Mutating an antibody against a DUF1292 domain-containing protein

The target is a DUF1292 domain-containing protein from unclassified Bacillota: MDTIVLDDGIEYAIVREDVINGTEYTLFANVNDNSKICFRKTVIEDGEEYYIGLDSDKEFDLVSAHFTKSLLKEIDK

The starting antibody Fv, numbered sequentially along each chain: VH: QVQLVETGGGLVQPGGSLRLSCEASEITLSNSYLTWVRQAPGKGLEWVSLIDFAGRTSLSDSLKGRFTVSRDNSKNTMNLEMNSLRAGDTAVYYCARLYNLLDPGEVVWGQGTTVTVSS VL: AIQLTQSPSSLSASVGDRVTITCQATHDEYSFYNWYQQKPGKAPKLLIYDADHLQTGVPSRFSGSGFGTTFTFTISSLQPEDIATYFCHQLYPRSSIFGPGTKVEIK

Predicted structure:
């Protein structure tokens, strides 16, 4: 299980990654409390990748619905 | 085995309060889409409240201000606080775990608890 | 406001008949559309999730299809145990809306 420390100083497991409308999103779960999840999106600045927060509750709703549907499709396979 | 059990239903007078509890066994409620749904006698299914993957709560517009919903991850329970009860709130109340973002497992419904609002 | 309609409101058919129920939504972006069966005195039972996925343990005579704002639920060969009320369900991230239901009976 891959892990990373985000800008809040907390260690997260990388649960899932996907591209939605050209933007890469990542689902993280707190390694010490998996009930604490968050999404980040990837931006590239000066050739380096950064994880930034989502811009709105609407973006969160879209991303969470997308990841849920994607996961359901994998189970069907 | 895997189940949701609703408790806290009963007979209450108009204007009264009740607290319903939904306890999960062998599944977790964290990171889940959770809902309370009610069904008045002889009527269809009406959603009451929702807790999304991030724990944000939503209530049906007609119930805002009277009902609140919460989740206690440490007890693996979801609760519905009902205040200012009216005759129109008489129904069987179901809790359900619809989807889980980390573990998509099966949809689970409780068997329901009956709330009767009557003088 | 989000709302679902469902047609017909009731139907009566013979054993072996093909039965189709239609659900119409006003907005479907990011929604999951499900179909539930409910028998008197029982909790709803999920049959179809996300428009066309058959729930585990549900007989293959049940199916769903659709996208956009129109969704269909089909019983390919109606059986006596299929007498029930069927509900279309729209799960949007912040709301969970049910259709008014379709009562299915055997002639």
């Amino acid at each position: 299980m891959d892990t990373i420390v985000l800008d809040d100083g907390i260690e997260y497991a990388i649960v899932r990654e996907d591209v939605i409308n050209g933007t890469e999103y990542t689902l993280f779960a707190n390694v010490n409390d998996n009930s604490k999840i968050c999404f980040r999106k990837t931006v590239i600045e000066d050739g380096e990748e950064y994880y930034i927060g989502l811009d709105s509750d609407k973006e969160f709703d879209l991303v969470s619905a997308h990841f849920t549907k994607s996961l359901l499709k994998e189970i069907d396979k | 085995q895997v189940q949701l059990v609703e408790t806290g239903g009963g007979l209450v007078q108009p204007g009264g309060s009740l607290r319903l509890s939904c306890e999960a066994s062998e599944i977790t409620l964290s990171n889940s889409y959770l809902t309370w749904v009610r069904q008045a006698p002889g009527k269809g299914l009406e959603w009451v409240s929702l807790i999304d993957f991030a724990g944000r709560t939503s209530l049906s517009d007609s119930l805002k201000g009277r009902f609140t919903v919460s989740r206690d991850n440490s007890k693996n329970t979801m609760n519905l606080e009902m205040n200012s009860l009216r005759a129109g709130d008489t129904a069987v109340y179901y809790c359900a775990r619809l989807y889980n973002l980390l573990d998509p497992g099966e949809v689970v419904w409780g068997q329901g608890t009956t709330v009767t609002v009557s003088s | 406001a989000i709302q679902l309609t469902q047609s017909p409101s009731s139907l009566s058919a013979s054993v072996g008949d093909r039965v189709t129920i239609t659900c119409q939504a006003t907005h479907d972006e990011y929604s999951f559309y499900n179909w539930y069966q409910q028998k008197p005195g029982k909790a709803p039972k999920l049959l179809i999730y996300d428009a066309d996925h058959l729930q585990t343990g549900v007989p293959s005579r049940f199916s769903g299809s659709g996208f956009g704002t129109t969704f269909t639920f089909t019983i390919s060969s109606l059986q006596p145990e299929d007498i029930a009320t069927y509900f279309c369900h729209q799960l949007y991230p912040r709301s969970s809306i049910f259709g008014p239901g379709t009562k299915v009976e055997i002639k």

All structures and binding changes here are a computational model's predictions, not measurements.

What does light F32Y do in CDR-L1? It is predicted to destabilize the complex, so the starting antibody remains the working design. Phenylalanine rests against target A65, T68 and K69, whereas tyrosine touches K69 and L72. The added hydroxyl may push the ring out of place on this helix.

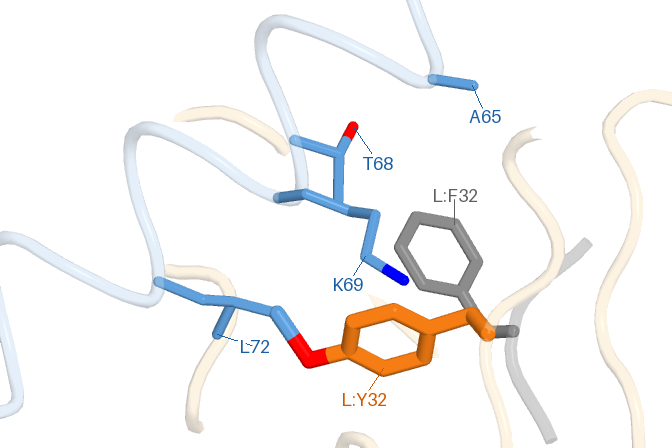
Light F32Y near target A65, T68, K69 and L72, with the old side chain gray, the new one orange and the target's residues blue. Dashes in these pictures mark polar contacts in a single prediction; the text follows the consensus of the predictions, so the two can differ.

How does light D50W fare in CDR-L2? The predicted complex is less stable, and the mutation is dropped. Tryptophan lies against target K69 and K73, but the aspartate's salt bridge to K69 disappears, as does the backbone hydrogen bond between light S31 and that lysine.

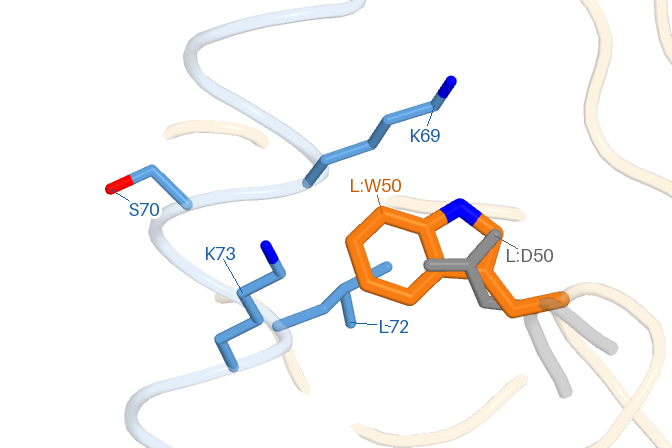
Light D50W beside target K69 and K73.

What follows from heavy D52S in CDR-H2? Predicted stability hardly changes, and the working design keeps its aspartate. Serine removes a negative charge close to target D61 but makes no steady contact, suggesting that relieving this repulsion is not enough by itself.

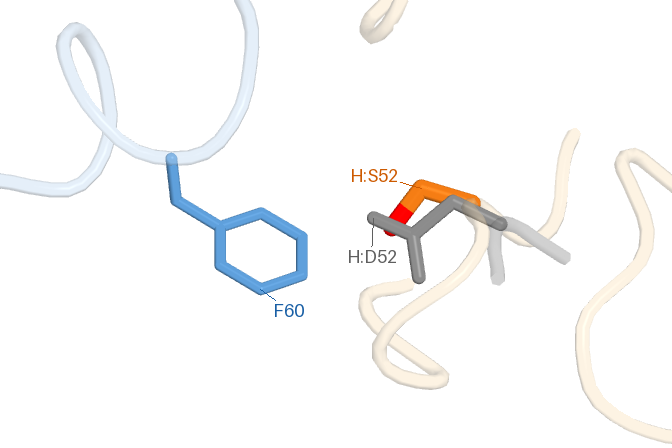
Heavy D52S with target F60.

What about heavy R56E in the same loop? This variant is predicted to destabilize the complex and is set aside. Arginine forms salt bridges with target D57 and D61 and touches F60. Glutamate keeps none of these contacts, probably because the acidic patch repels it.

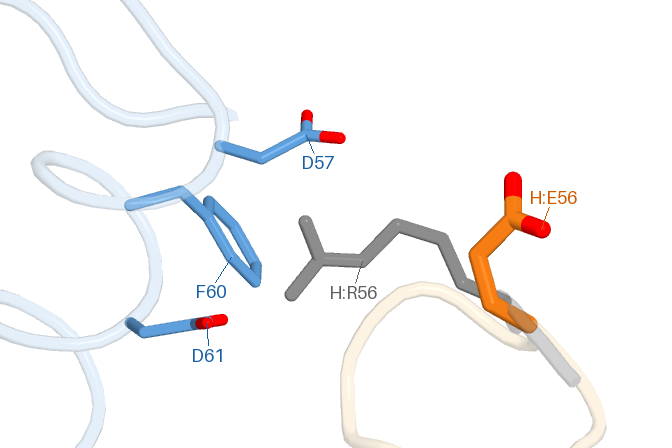
Heavy R56E near target D57, F60 and D61.

How does the complex respond to heavy S30D in CDR-H1? The model predicts stabilization, and the mutation joins the working design. Both side chains touch S35 in a target loop. Heavy L101 gains contact with target S64 while other contacts are lost, leaving no clear explanation for the gain.

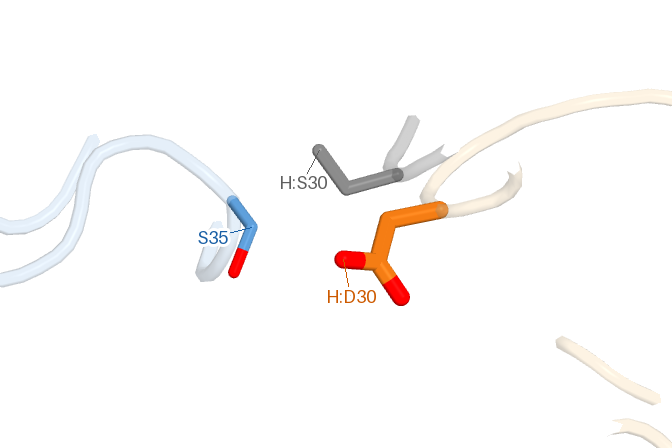
Heavy S30D beside target S35.

What happens when heavy D52N, F53P and Y99W come together with light Y33F? They are predicted to stabilize the complex, and all are carried forward. Heavy N52 replaces a repulsive charge with a hydrogen bond to target D61. Heavy P53 only grazes target F60 and S64, where phenylalanine sat closely, and heavy W99 in CDR-H3 keeps target L72 but loses T68 in this model. Light position 33 has no steady target contact either way. The hydrogen bond may help, but no single mutation can be credited.

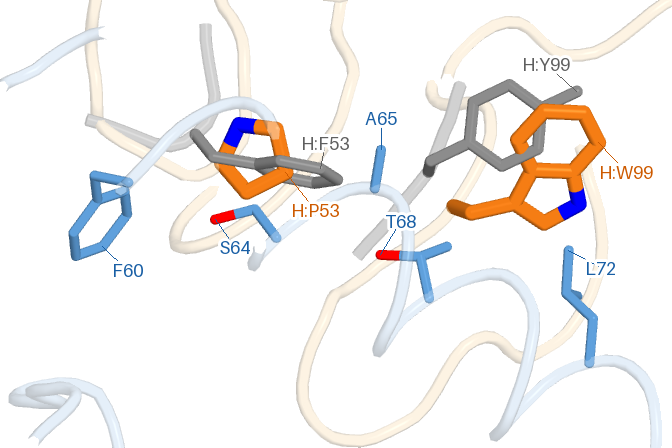
Heavy F53P and Y99W with target F60, S64, T68 and L72.

What does heavy A54G do in CDR-H2? The computed complex becomes more stable, so the working design takes the glycine. Removing the methyl group leaves only faint contact with target F60, which does not explain the gain. Glycine may let the loop bend more comfortably beside the new proline.

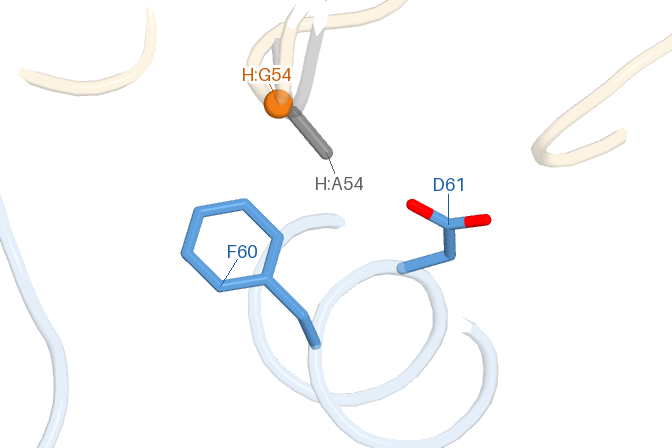
Heavy A54G near target F60 and D61.

How do heavy G54N and R56N fare with light Y30F and F32G? They are predicted to destabilize the complex greatly, and none is kept. Heavy N54 meets target F60, and light F30 adds target H66. However, heavy N56 trades the salt bridge to target D57 for a hydrogen bond, and light G32 gives up nearly all the ring's contact with target A65, T68, K69 and L72. Their separate costs are unknown.

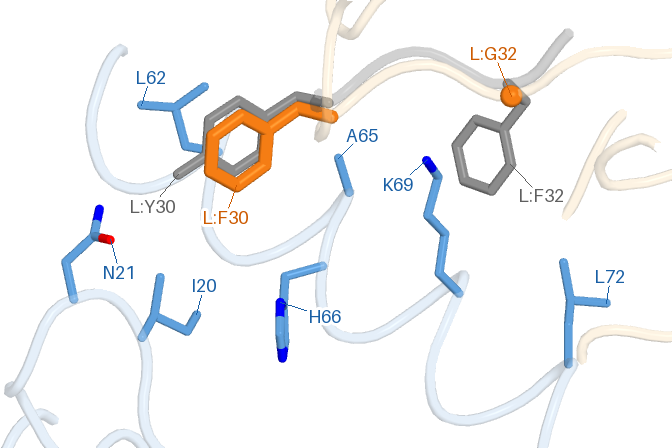
Light Y30F and F32G with target L62, A65, H66, K69 and L72.

What comes of heavy N31L with light E29P, Y30F and D50W? Predicted stability falls sharply, and the working design stands. Heavy L31 cannot make the asparagine's hydrogen bond to the target S35 backbone, and light W50 loses the salt bridge to target K69. Light P29 gains a backbone hydrogen bond to that lysine, while light F30 exchanges target A65 for I20 and H66. The antibody also shifts on the target, making the loss hard to assign.

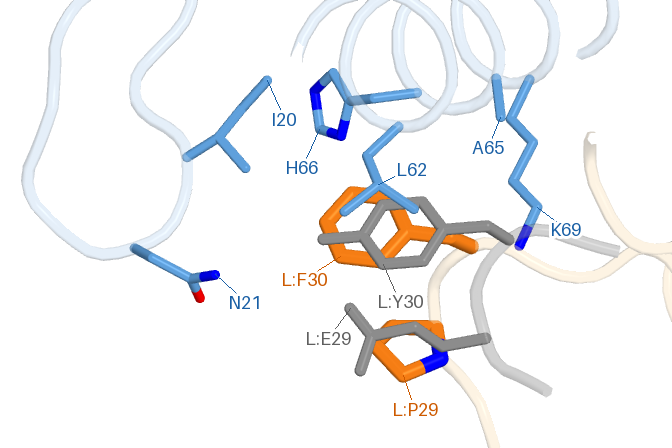
Light Y30F and E29P near target I20, L62, H66 and K69.

What about heavy P53S in CDR-H2? It is predicted to destabilize the complex, so proline stays. Serine gains a hydrogen bond to target S64, which proline only brushes. Proline's restricted backbone may shape the loop in a way that matters more than this bond.

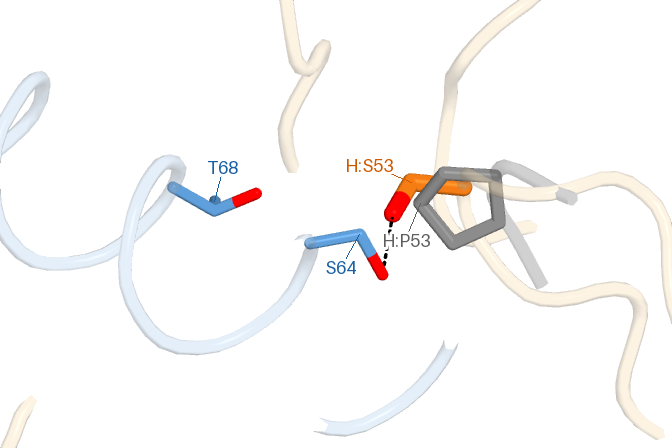
Heavy P53S beside target S64 and T68.

How does light S31L fare in CDR-L1? Modelled stability is about the same, and the mutation is not adopted. Leucine adds contact with target A65, while some contacts elsewhere slip. The hydrogen bond to target K69 survives, as is reasonable for a bond made through the backbone.

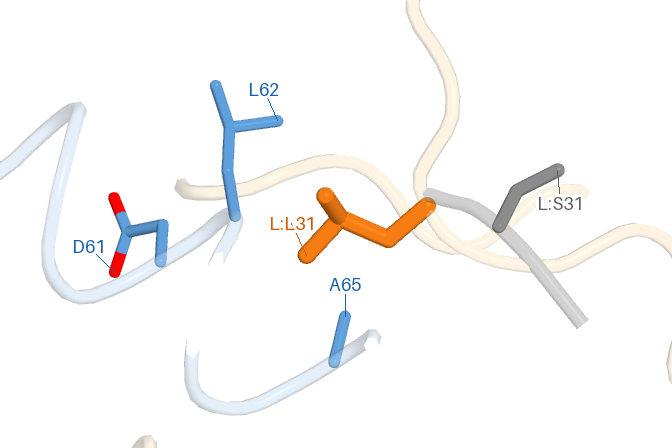
Light S31L with target D61, L62 and A65.

What does light R94S do in CDR-L3? It is predicted to destabilize the complex severely, and arginine is retained. Serine loses the salt bridge to target D61 and finds no steady partner. Heavy W99 and L101 also lose target L72 and L27, respectively. New hydrogen bonds elsewhere apparently cannot compensate, suggesting that the charge pair anchors the interface.

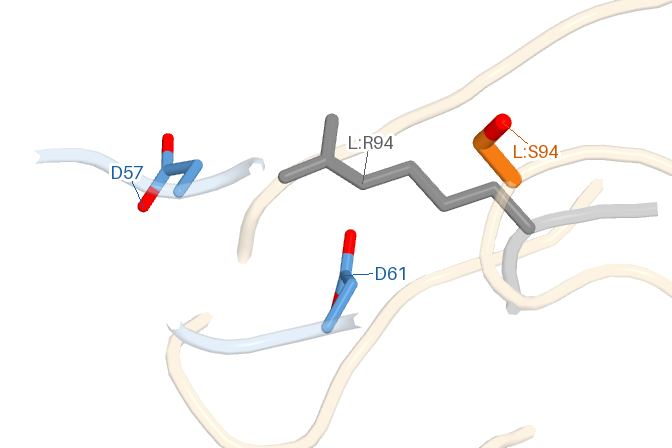
Light R94S near target D57 and D61.

What follows from light F32S in CDR-L1? The prediction is essentially unchanged, and the working design stays as it is. Serine gives up the ring's contacts with target A65, T68, K69 and L72, so these seem dispensable. The earlier tyrosine penalty may therefore reflect an awkward fit more than lost contact.

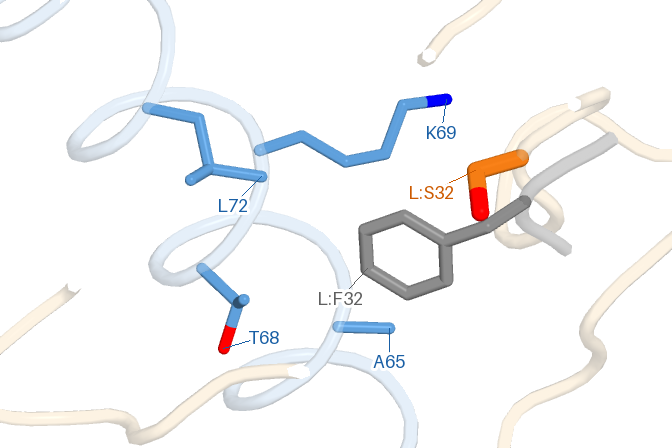
Light F32S with target A65, T68, K69 and L72.

What happens with heavy W99Q plus light Y30A, F32E and H53E? Strong destabilization is predicted, and the variant is discarded. The model cannot place the antibody reliably, so its new contacts are unknown. The mutations remove rings that lay along the target helix from L62 to D76, and glutamate at light 53 might also repel target D76.

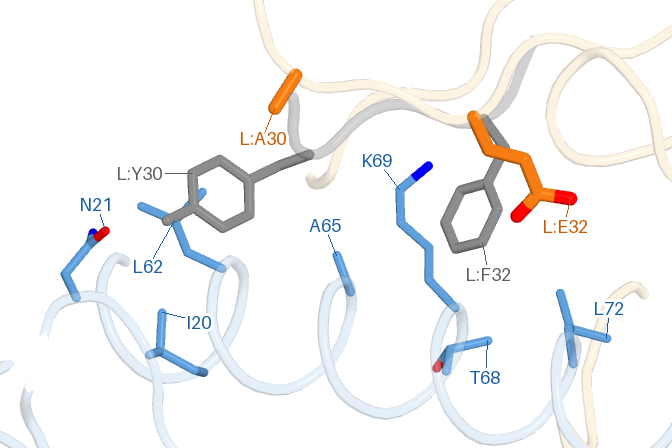
Light F32E and Y30A, overlaid on the earlier design's pose, near target L62, A65, T68, K69 and L72.

How does light D50G fare in CDR-L2? Predicted stability holds level, and the mutation is not taken up. Glycine loses the salt bridge to target K69, while heavy D30 and light H53 gain hydrogen bonds to target S35 and D76. The bridge appears optional, so tryptophan's earlier cost may have come from its bulk.

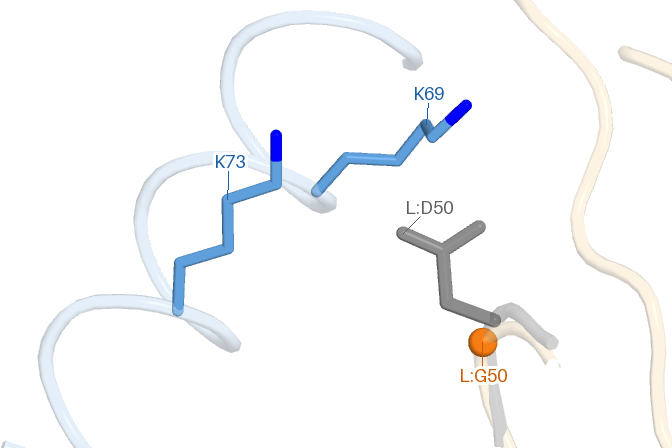
Light D50G beside target K69 and K73.

What about light P93F in CDR-L3? It has little predicted effect on stability, so proline remains. Phenylalanine settles against target D61 and L62, which proline scarcely reaches, but more contact brings no evident benefit here.

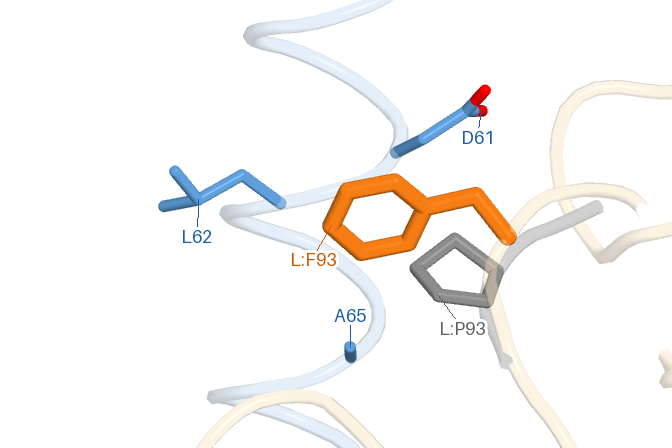
Light P93F near target D61, L62 and A65.

What comes of heavy N52R, R56S and L101A with light Y30L? The complex is predicted to be far less stable, and none is carried forward. Heavy R52 gains a salt bridge to target D61 as heavy S56 loses the one to target D57. Light L30 preserves the tyrosine's contacts. Heavy A101 largely vacates the leucine's site among target L27, I37, F39, S64 and F67, a plausible cost that this variant does not isolate.

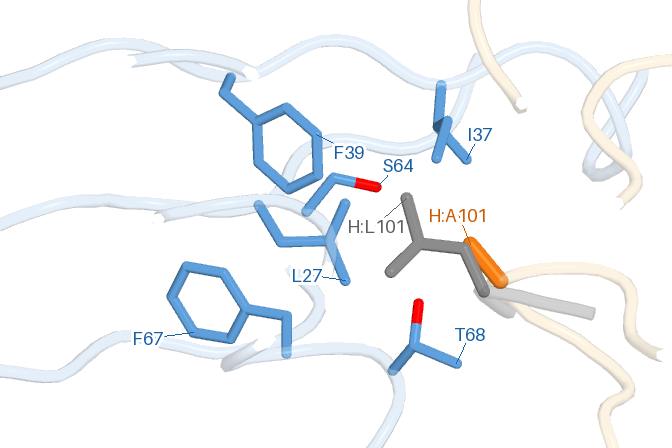
Heavy L101A with target L27, I37, F39, S64 and F67.

What does heavy L101F do in CDR-H3? It is predicted to destabilize the complex, so leucine stays. The ring still meets target L27, I37, F39 and S64, but exchanges F67 for F60 and T68. This mostly hydrophobic site seems to select for shape as well as nonpolar character.

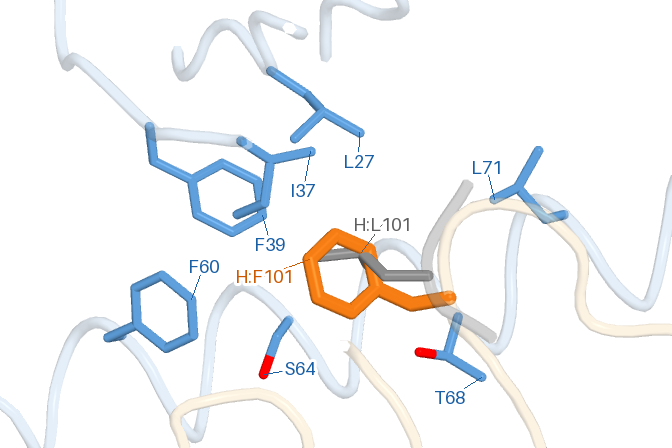
Heavy L101F among target L27, I37, F39, F60, S64 and T68.

The best design carries heavy S30D, D52N, F53P, A54G and Y99W with light Y33F. Its interface is modelled confidently, and its complex is predicted to be far more stable than the starting one: VH: QVQLVETGGGLVQPGGSLRLSCEASEITLDNSYLTWVRQAPGKGLEWVSLINPGGRTSLSDSLKGRFTVSRDNSKNTMNLEMNSLRAGDTAVYYCARLWNLLDPGEVVWGQGTTVTVSS VL: AIQLTQSPSSLSASVGDRVTITCQATHDEYSFFNWYQQKPGKAPKLLIYDADHLQTGVPSRFSGSGFGTTFTFTISSLQPEDIATYFCHQLYPRSSIFGPGTKVEIK

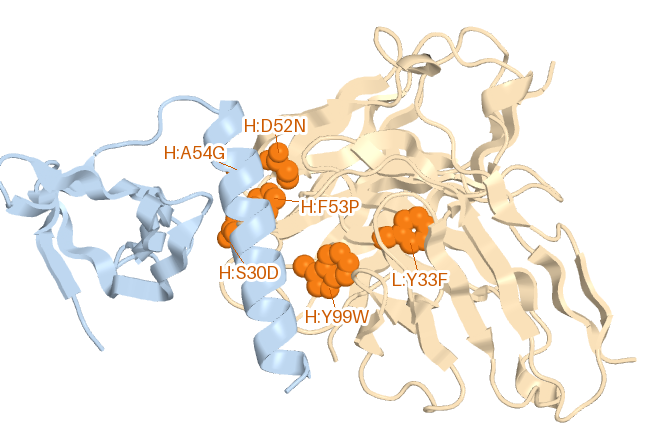
The final complex, with the target pale blue, the binder pale orange and side chains that differ from the start as orange spheres.

The predictions favor positive charge facing target D57 and D61, supplied by arginines at heavy 56 and especially light 94, with neutral heavy N52 alongside. They favor leucine at heavy 101 against target L27, I37, F39 and F67. Heavy W99, L102 and P104 extend this nonpolar contact, though none is tested alone. Aspartate at heavy 30, proline at heavy 53 and glycine at heavy 54 are also preferred, the last two perhaps for loop shape.

Light 32 and 50 tolerate small side chains, and larger ones at light 31 and 93 add little. The predictions argue against removing either arginine, enlarging heavy 101 to phenylalanine, placing tyrosine at light 32 or tryptophan at light 50, and stripping several rings from the target helix at once.